Biochemist: The target is a dinitrogenase iron-molybdenum cofactor biosynthesis protein from Bacillota, or possibly one domain of it, and the binder is a 122-residue nanobody.

The target sequence is: MRIAVAVDGEIIAAHFGRCEKYLIYDIECSNIISKKVIPNPGHTPGFLPQFLHDMGVNCLIAGGMGIRAQELFSRRGIDVVLGANGPADRAVDNFIKGKLKPGVYENTCSRGEDHDCSHHPGEKKK

The starting nanobody is: QVQLQESGGGLVQAGGSLRLSCAKSGRTLNIFVMGWFRQAPGKEREFVAAIMWHVGSTNYADSVKGRFTILRDKGMNTAYLQMNSLEPEDTAVYYCAASRSVTFSESDFAFWGQGTQVTVSS

Predicted structure:
Amino acid sequence: MRIAVAVDGEIIAAHFGRCEKYLIYDIECSNIISKKVIPNPGHTPGFLPQFLHDMGVNCLIAGGMGIRAQELFSRRGIDVVLGANGPADRAVDNFIKGKLKPGVYENTCSRGEDHDCSHHPGEKKK
Amino acid sequence: QVQLQESGGGLVQAGGSLRLSCAKSGRTLNIFVMGWFRQAPGKEREFVAAIMWHVGSTNYADSVKGRFTILRDKGMNTAYLQMNSLEPEDTAVYYCAASRSVTFSESDFAFWGQGTQVTVSS
């Protein structure tokens, strides 16, 4: 199977689409057999789910993701783990071992604090 | 919501074998763990086995290690419990369960089947 992790450096990025790169892990028999680096190809939310799907990604690990992006990943059959943080290698090892506890996250409006949707519940970066 | 349907329960003699099936349907996205629990009359429900859906790593209760095997078929959206060397104390209602957390923690199982009876006679 293939897992993508949205990262800045080797640390899980706060938002799946605003990361520097994706780490791509190939896993067989509960072992990491390959690790690749793929630069983030762009910022268009609709492009990333299709791009990862065409690479054969089965699961994405990230800090956060907006509702529209979650729907696009769902339509492509890509499972998502949100609320993850810290080193990507640790998160993947914990995923394999069944020890990856989801963190708390909130959906965002895909923008910074000057676009805080205070009249829309639950929109906040973590 | 995800729906879980067990099948394969029944009556079997001690030392015999049974294979339970649990098909998931409906909203099956982000189901990372499937497992089996059982409840004998007058007892608390107890963990039996679980499998990480994507990677296939497993966890077993000590009482069933070496006798039971949990399996999954991703194409069929189905988990299986192969039960060998059955003993009368294995008599229980067996429940399929599922989790959207990437943990084997028993408290994280949020979705449950209706249960299937397994009866082991001496």
């Amino acid at each position: 199977m293939r897992i993508a992790v949205a990262v800045d450096g080797e640390i899980i990025a706060a938002h799946f689409g605003r990361c520097e790169k994706y780490l791509i892990y190939d896993i067989e028999c509960s072992n990491i057999i390959s690790k690749k680096v793929i630069p983030n190809p762009g910022h268009t939310p609709g492009f990333l789910p299709q791009f990862l799907h065409d690479m054969g990604v089965n699961c994405l690990i990230a800090g956060g993701m907006g509702i529209r992006a979650q729907e696009l990943f769902s339509r492509r059959g890509i499972d998502v783990v949100l609320g993850a943080n810290g080193p990507a290698d640790r998160a993947v090892d914990n995923f394999i071992k069944g020890k990856l506890k989801p963190g708390v996250y909130e959906n965002t409006c895909s923008r910074g604090e000057d676009h805080d949707c205070s009249h829309h519940p639950g929109e906040k970066k973590k | 919501q995800v729906q879980l349907q067990e099948s394969g329960g029944g009556l079997v003699q001690a030392g015999g074998s049974l294979r339970l099936s649990c098909a998931k349907s409906g909203r099956t996205l982000n189901i990372f763990v499937m497992g089996w629990f059982r409840q004998a009359p007058g007892k608390e429900r107890e963990f039996v086995a679980a499998i990480m859906w994507h990677v296939g790593s497993t966890n077993y209760a000590d009482s069933v290690k070496g006798r039971f095997t949990i399996l999954r078929d991703k194409g069929m959206n189905t988990a299986y419990l192969q039960m060998n060397s059955l003993e009368p104390e294995d008599t229980a209602v067996y429940y399929c369960a599922a989790s959207r957390s990437v943990t084997f923690s028993e408290s994280d199982f949020a979705f449950w089947g209706q249960g299937t009876q397994v009866t082991v006679s001496s």

Where is the site?

Structural biologist: It spans target strand residues, including M1, C59 and D79 to V81, and a helix and loop running from F95 to P102. All structures and binding changes here are computed predictions, not laboratory measurements. Numbering is sequential along each chain, with no antibody scheme, and "the parent" means the best design so far.

Biochemist: Does a variant with the binder replacements N30R and S101L bind less or more avidly than the starting design?

Structural biologist: Far less avidly, by prediction. In CDR1, N30 hydrogen-bonds through its backbone to target D79 and through its side chain to the backbone of target V80, while S101 in CDR3 has no lasting contact. The variant cannot be placed reliably on the target. I suspect the arginine, but the paired replacements cannot be separated.

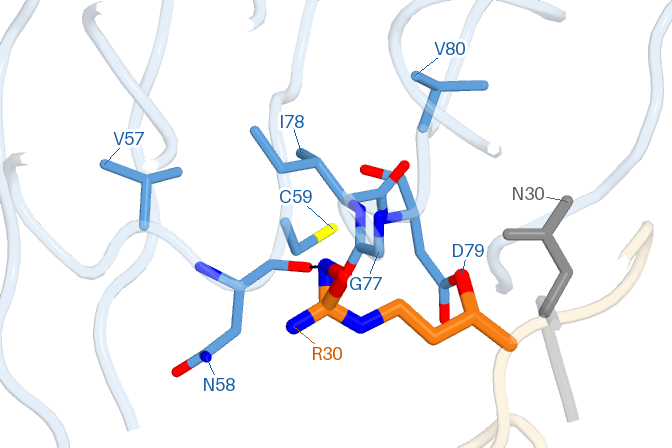
N30R is shown near target D79 and V80, with the old side chain gray, the new one orange and target residues blue. Only one of the repeated predictions is pictured each time, with dashes for its possible hydrogen bonds; only those that persist from model to model count as bonds in the text.

Biochemist: What does V102W do to affinity?

Structural biologist: It sharply reduces predicted affinity. V102 in CDR3 nestles against target V81, F95 and L100 and makes backbone hydrogen bonds with target K99 and L100. With tryptophan, no convincing complex emerges, probably because the large indole cannot fit the space valine occupies.

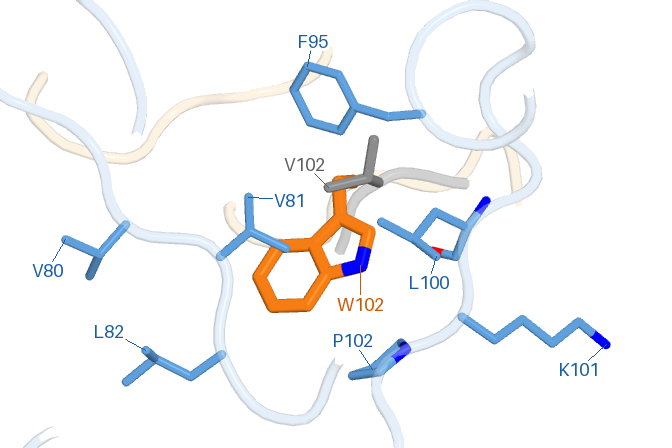
V102W is shown with target V81, F95 and L100.

Biochemist: Is F32K bad news for binding?

Structural biologist: Yes, very bad news in the prediction. F32 in CDR1 lies against target C59, D79, V80, V81 and F95, and the lysine variant has no dependable binding position. Although D79 is acidic, the patch is mostly nonpolar, so trading an aromatic ring for a partly buried charge is probably costly.

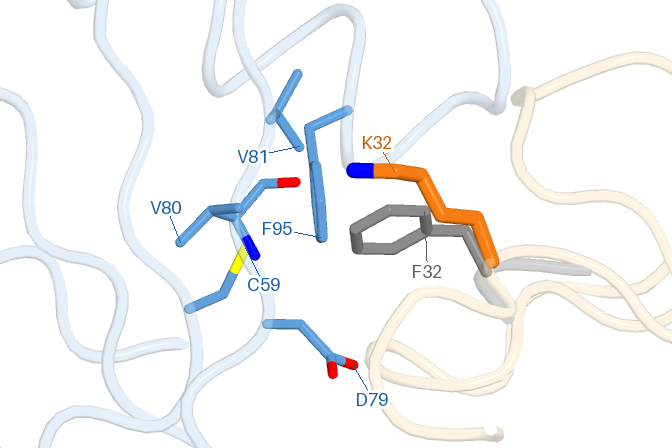
F32K is laid onto the parent's pose beside target C59, D79, V80, V81 and F95.

Biochemist: How do you rate L29A together with A110S?

Structural biologist: Beneficial for predicted binding, so both enter the parent. L29 in CDR1 rests on target S74 and D79, which alanine only grazes. Position 110 in CDR3 has no persistent contact before or after, while binder V55 gains a contact with target M1. These contacts do not clearly explain the gain, and neither replacement can take the credit alone.

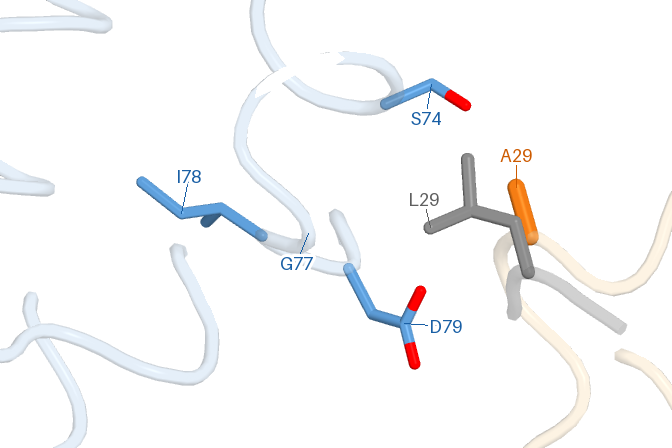
L29A is shown with target S74 and D79.

Biochemist: What is your verdict on N30S?

Structural biologist: Strongly unfavourable; modelled binding goes down. Where asparagine links the binder to target D79 and V80, serine leaves the whole placement uncertain. Serine can hydrogen-bond too, but it may be too short to reach the V80 backbone as the amide does.

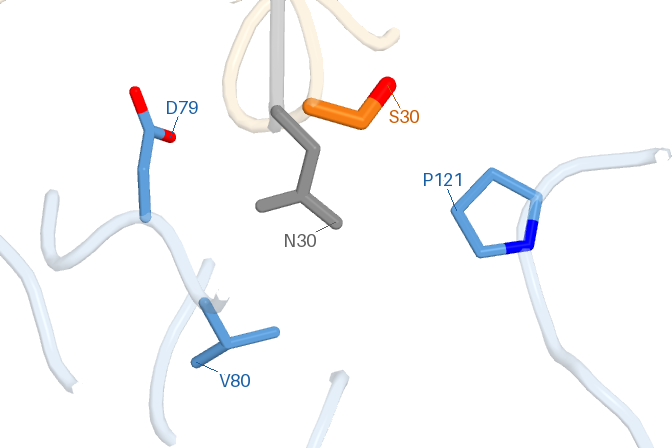
N30S is laid onto the parent's pose near target D79 and V80.

Biochemist: Were the binder to carry S57T, how would it fare?

Structural biologist: Better than the parent, the prediction says, and T57 is carried forward. This CDR2 position keeps its hydrogen bond to the backbone of target I96 and adds one to target S30. Threonine retains the hydroxyl, and its extra methyl may hold that group in a useful orientation.

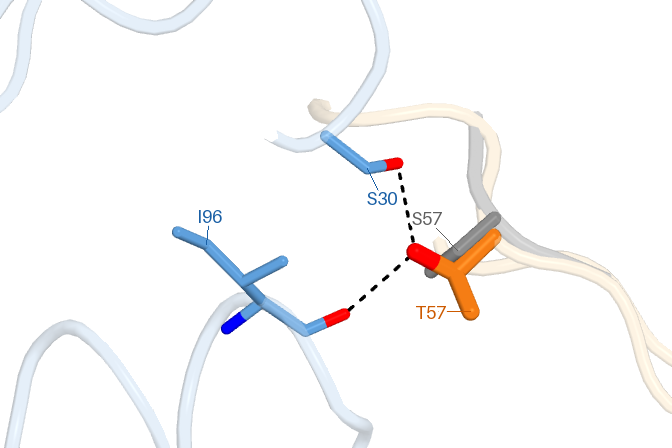
S57T is shown with target S30 and I96.

Biochemist: Does the M52Y variant bind less or more avidly than this parent?

Structural biologist: Much less avidly, as modelled. M52 in CDR2 lies over target G98, and with tyrosine the binder finds no well-defined position. Glycine lets a partner come close to the backbone, where flexible methionine can presumably adapt and a rigid ring cannot.

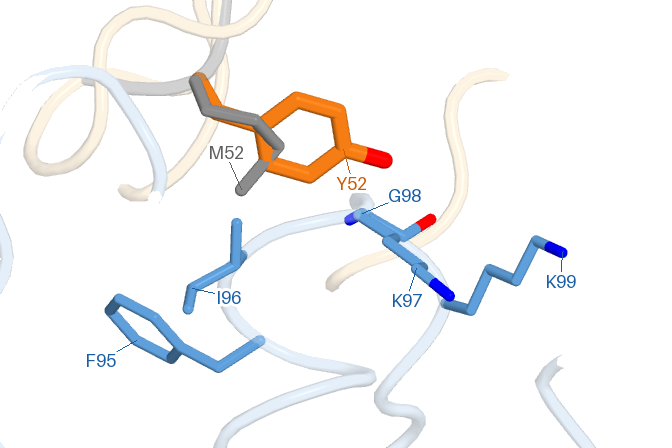
M52Y is laid onto the parent's pose beside target F95 to K99.

Biochemist: What does V102I do to affinity?

Structural biologist: It greatly reduces computed affinity. Isoleucine keeps valine's packing against target V81, F95 and L100, along with the backbone hydrogen bonds. However, binder F104 loses both its packing and its backbone hydrogen bond with target G98. The added carbon may crowd a tight space and push the neighbouring stretch of CDR3 away.

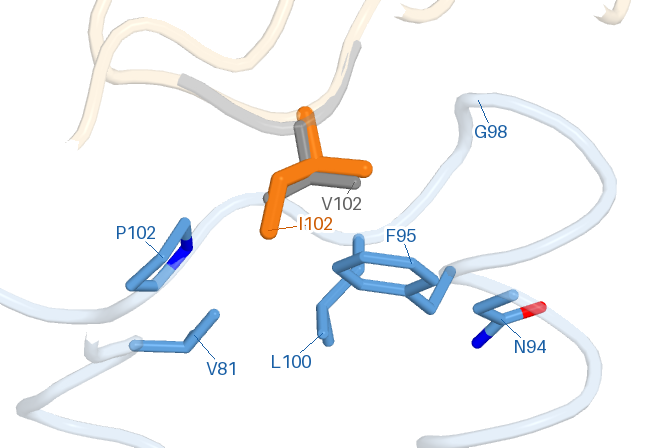
V102I is shown with target V81, F95, G98 and L100.

Biochemist: Is N30K bad news for binding?

Structural biologist: Yes, predicted binding is far weaker. The parent's hydrogen bonds to target D79 and V80 give way to a complex with no trustworthy arrangement. Lysine near an aspartate might suggest a salt bridge, but its long, flexible chain probably cannot reproduce the fit of asparagine against the target backbone.

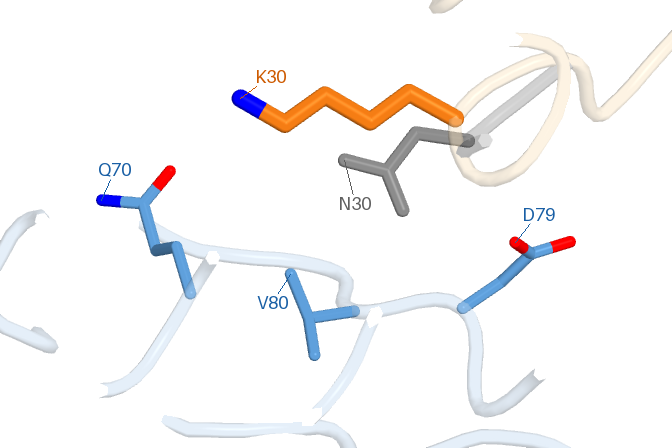
N30K is laid onto the parent's pose near target Q70, D79 and V80.

Biochemist: How do you rate H54T?

Structural biologist: Very harmful, according to the prediction. H54 in CDR2 touches target M1, D79 and F95 and hydrogen-bonds to D79. Threonine keeps only the M1 contact, and neighbouring binder V55 loses touch with target I96. The shorter side chain seems unable to span the gap that the imidazole ring fills.

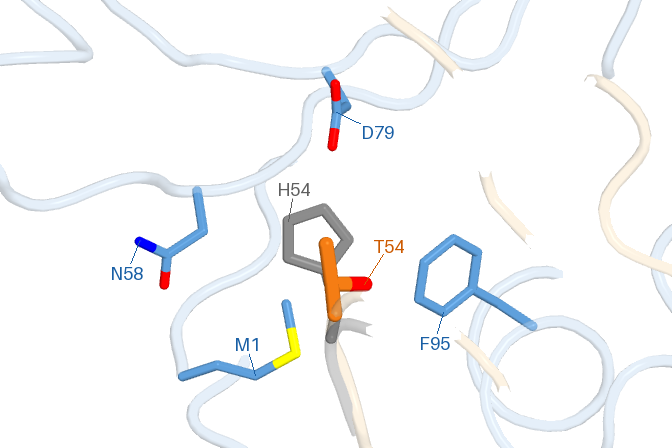
H54T is shown with target M1, N58, D79 and F95.

Biochemist: What is your verdict on V102T?

Structural biologist: Favourable; predicted binding goes up, and T102 joins the parent. Threonine still sits against target V81 and F95. It gives up valine's packing with target L100 and the backbone pairing with K99 and L100, but its side chain now hydrogen-bonds to the L100 backbone. Binder F104 also gains contact with target K97. Threonine has nearly valine's shape, so it plausibly adds a polar bond without crowding.

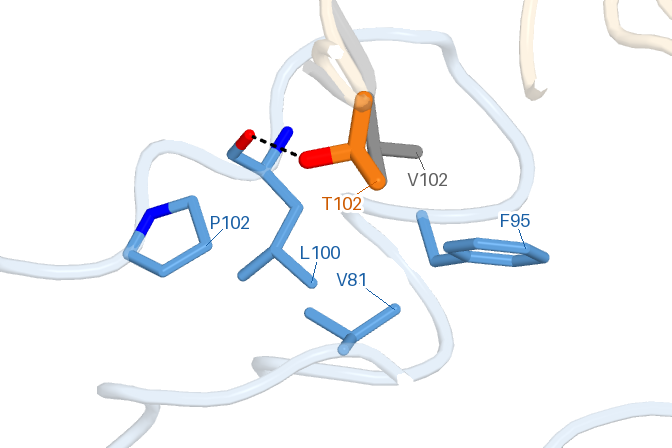
V102T is shown with target V81, F95, L100 and P102.

Biochemist: How would the binder fare with M52S?

Structural biologist: Worse than the parent, by prediction. Methionine reaches target G98, whereas serine makes no consistent contact. Binder V55 exchanges target M1 for target S30, binder T57 loses its hydrogen bond to S30, and binder F104 leaves target K97. Methionine's length may therefore help seat both CDR2 and CDR3.

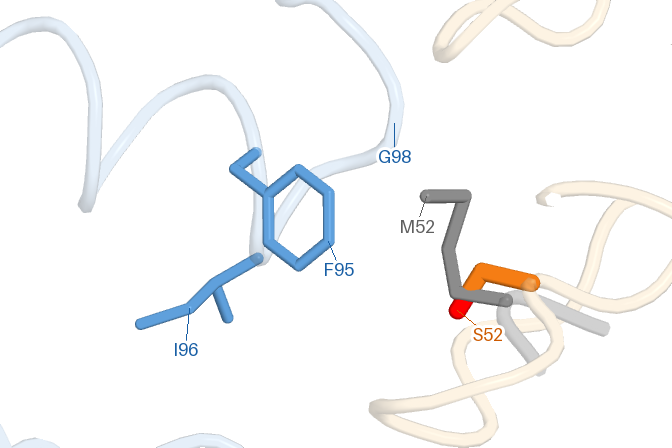
M52S is shown with target F95, I96 and G98.

Biochemist: Does the F32L variant bind less or more avidly?

Structural biologist: It is expected to bind far less avidly. Phenylalanine covers the target patch around C59, V81 and F95, and leucine yields no reliable docking. Being hydrophobic is apparently not enough here, and the broad, flat ring probably matters.

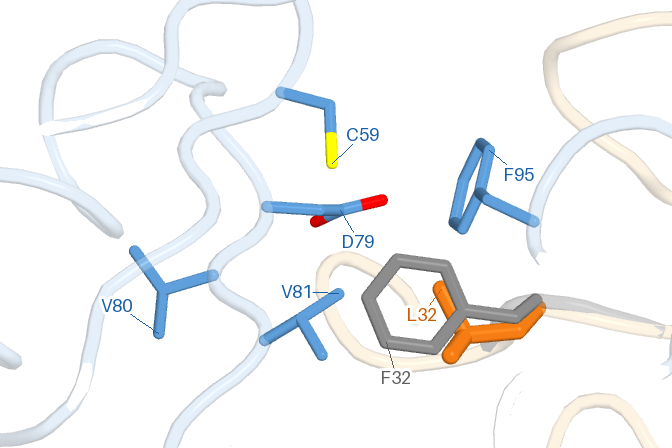
F32L is laid onto the parent's pose beside target C59, D79, V80, V81 and F95.

Biochemist: What does H54Y do to affinity?

Structural biologist: It reduces predicted affinity steeply. In the current parent, H54 touches target M1, N58, D79 and F95. Tyrosine keeps all but F95 and still hydrogen-bonds to D79, while binder N30 gains packing against D79. The larger ring may sit less well, but such modest contact changes do not fully explain so large a drop.

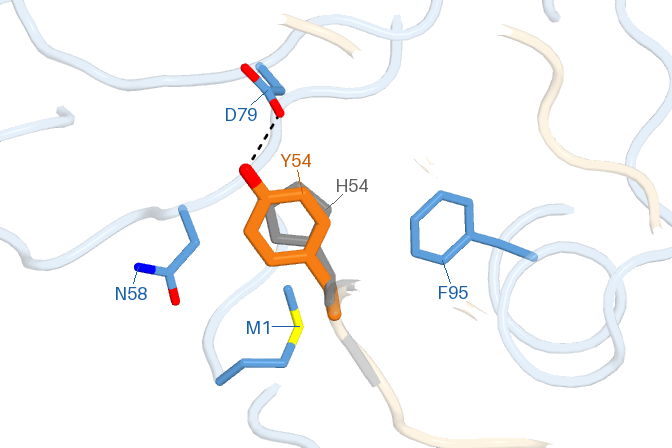
H54Y is shown with target M1, N58, D79 and F95.

Biochemist: Is F32Y bad news for binding?

Structural biologist: Yes, modelled binding is weaker. The ring stays against target D79, V81 and F95 but loses its packing with C59 and V80, and the hydroxyl bonds to the V80 backbone. Binder N30 again gains packing against target D79. Keeping the ring may explain why this costs less than lysine or leucine, yet the new hydrogen bond apparently does not repay the lost nonpolar fit.

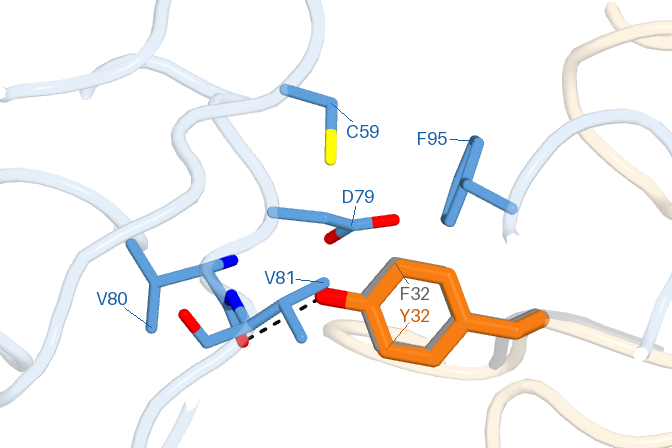
F32Y is shown with target C59, D79, V80, V81 and F95.

Biochemist: How do you rate N30Q combined with H54D?

Structural biologist: Severely harmful to predicted binding. Both original residues hydrogen-bond to target D79, and the variant has no credible bound arrangement. Aspartate could repel D79, and glutamine could put its amide out of register with target V80, but this variant cannot show how much each contributes.

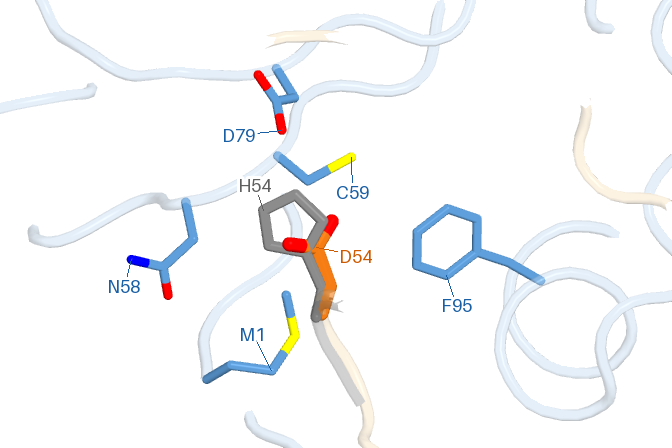
H54D is laid onto the parent's pose near target M1, N58, D79 and F95.

Biochemist: What is your verdict on M52F?

Structural biologist: Strongly unfavourable; computed binding goes down. The binder adopts a different pose, with F52 against target D79, V81 and F95 instead of methionine's partner, G98. In the parent, that patch belongs to binder F32. As with tyrosine, a ring at 52 seems incompatible with the original arrangement, so the new contacts do not simply add to the old interface.

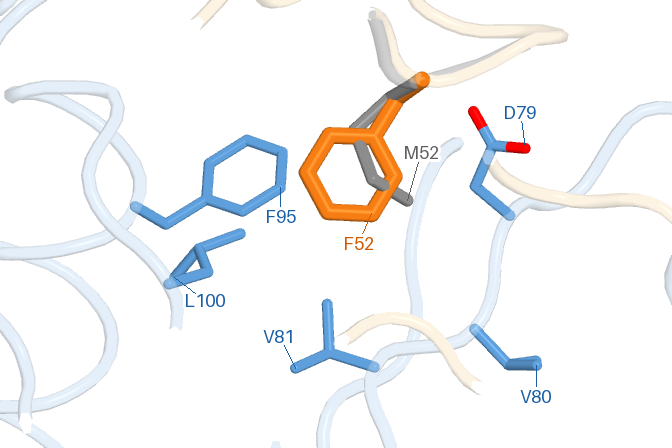
M52F is shown with the parent laid onto the variant's pose, near target D79, V81 and F95.

Biochemist: Which design is best overall?

Structural biologist: The one carrying L29A, S57T, V102T and A110S. Its predicted binding is far better than the starting design's, and its interface is modelled with confidence.

Its sequence is: QVQLQESGGGLVQAGGSLRLSCAKSGRTANIFVMGWFRQAPGKEREFVAAIMWHVGTTNYADSVKGRFTILRDKGMNTAYLQMNSLEPEDTAVYYCAASRSTTFSESDFSFWGQGTQVTVSS

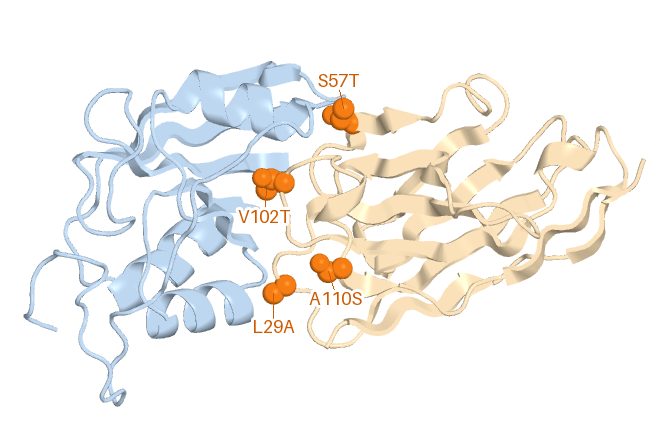
The whole final complex is shown with the target pale blue, the binder pale orange and the side chains that differ from the start as orange spheres.

Biochemist: So what does this target want from a binder?

Structural biologist: The predictions favor a close fit from all three loops. Around the target strand bearing D79 to V81, they favor asparagine's short amide at binder position 30, phenylalanine's nonpolar ring at 32, and histidine at 54, which bonds to target D79 while reaching F95. Along the target helix and loop, they favor flexible methionine at binder position 52, threonine's hydroxyl at 57, and a small branched residue at 102, preferably threonine, with binder F104 left seated on target G98. Alanine at 29 and serine at 110 are supported only as a pair.

They disfavor lengthening, shortening or charging the side chain at 30, removing the ring or adding a hydroxyl at 32, and putting threonine or tyrosine at 54. They also argue against aromatic rings or serine at 52, and against extra bulk at 102, even the single added carbon of isoleucine.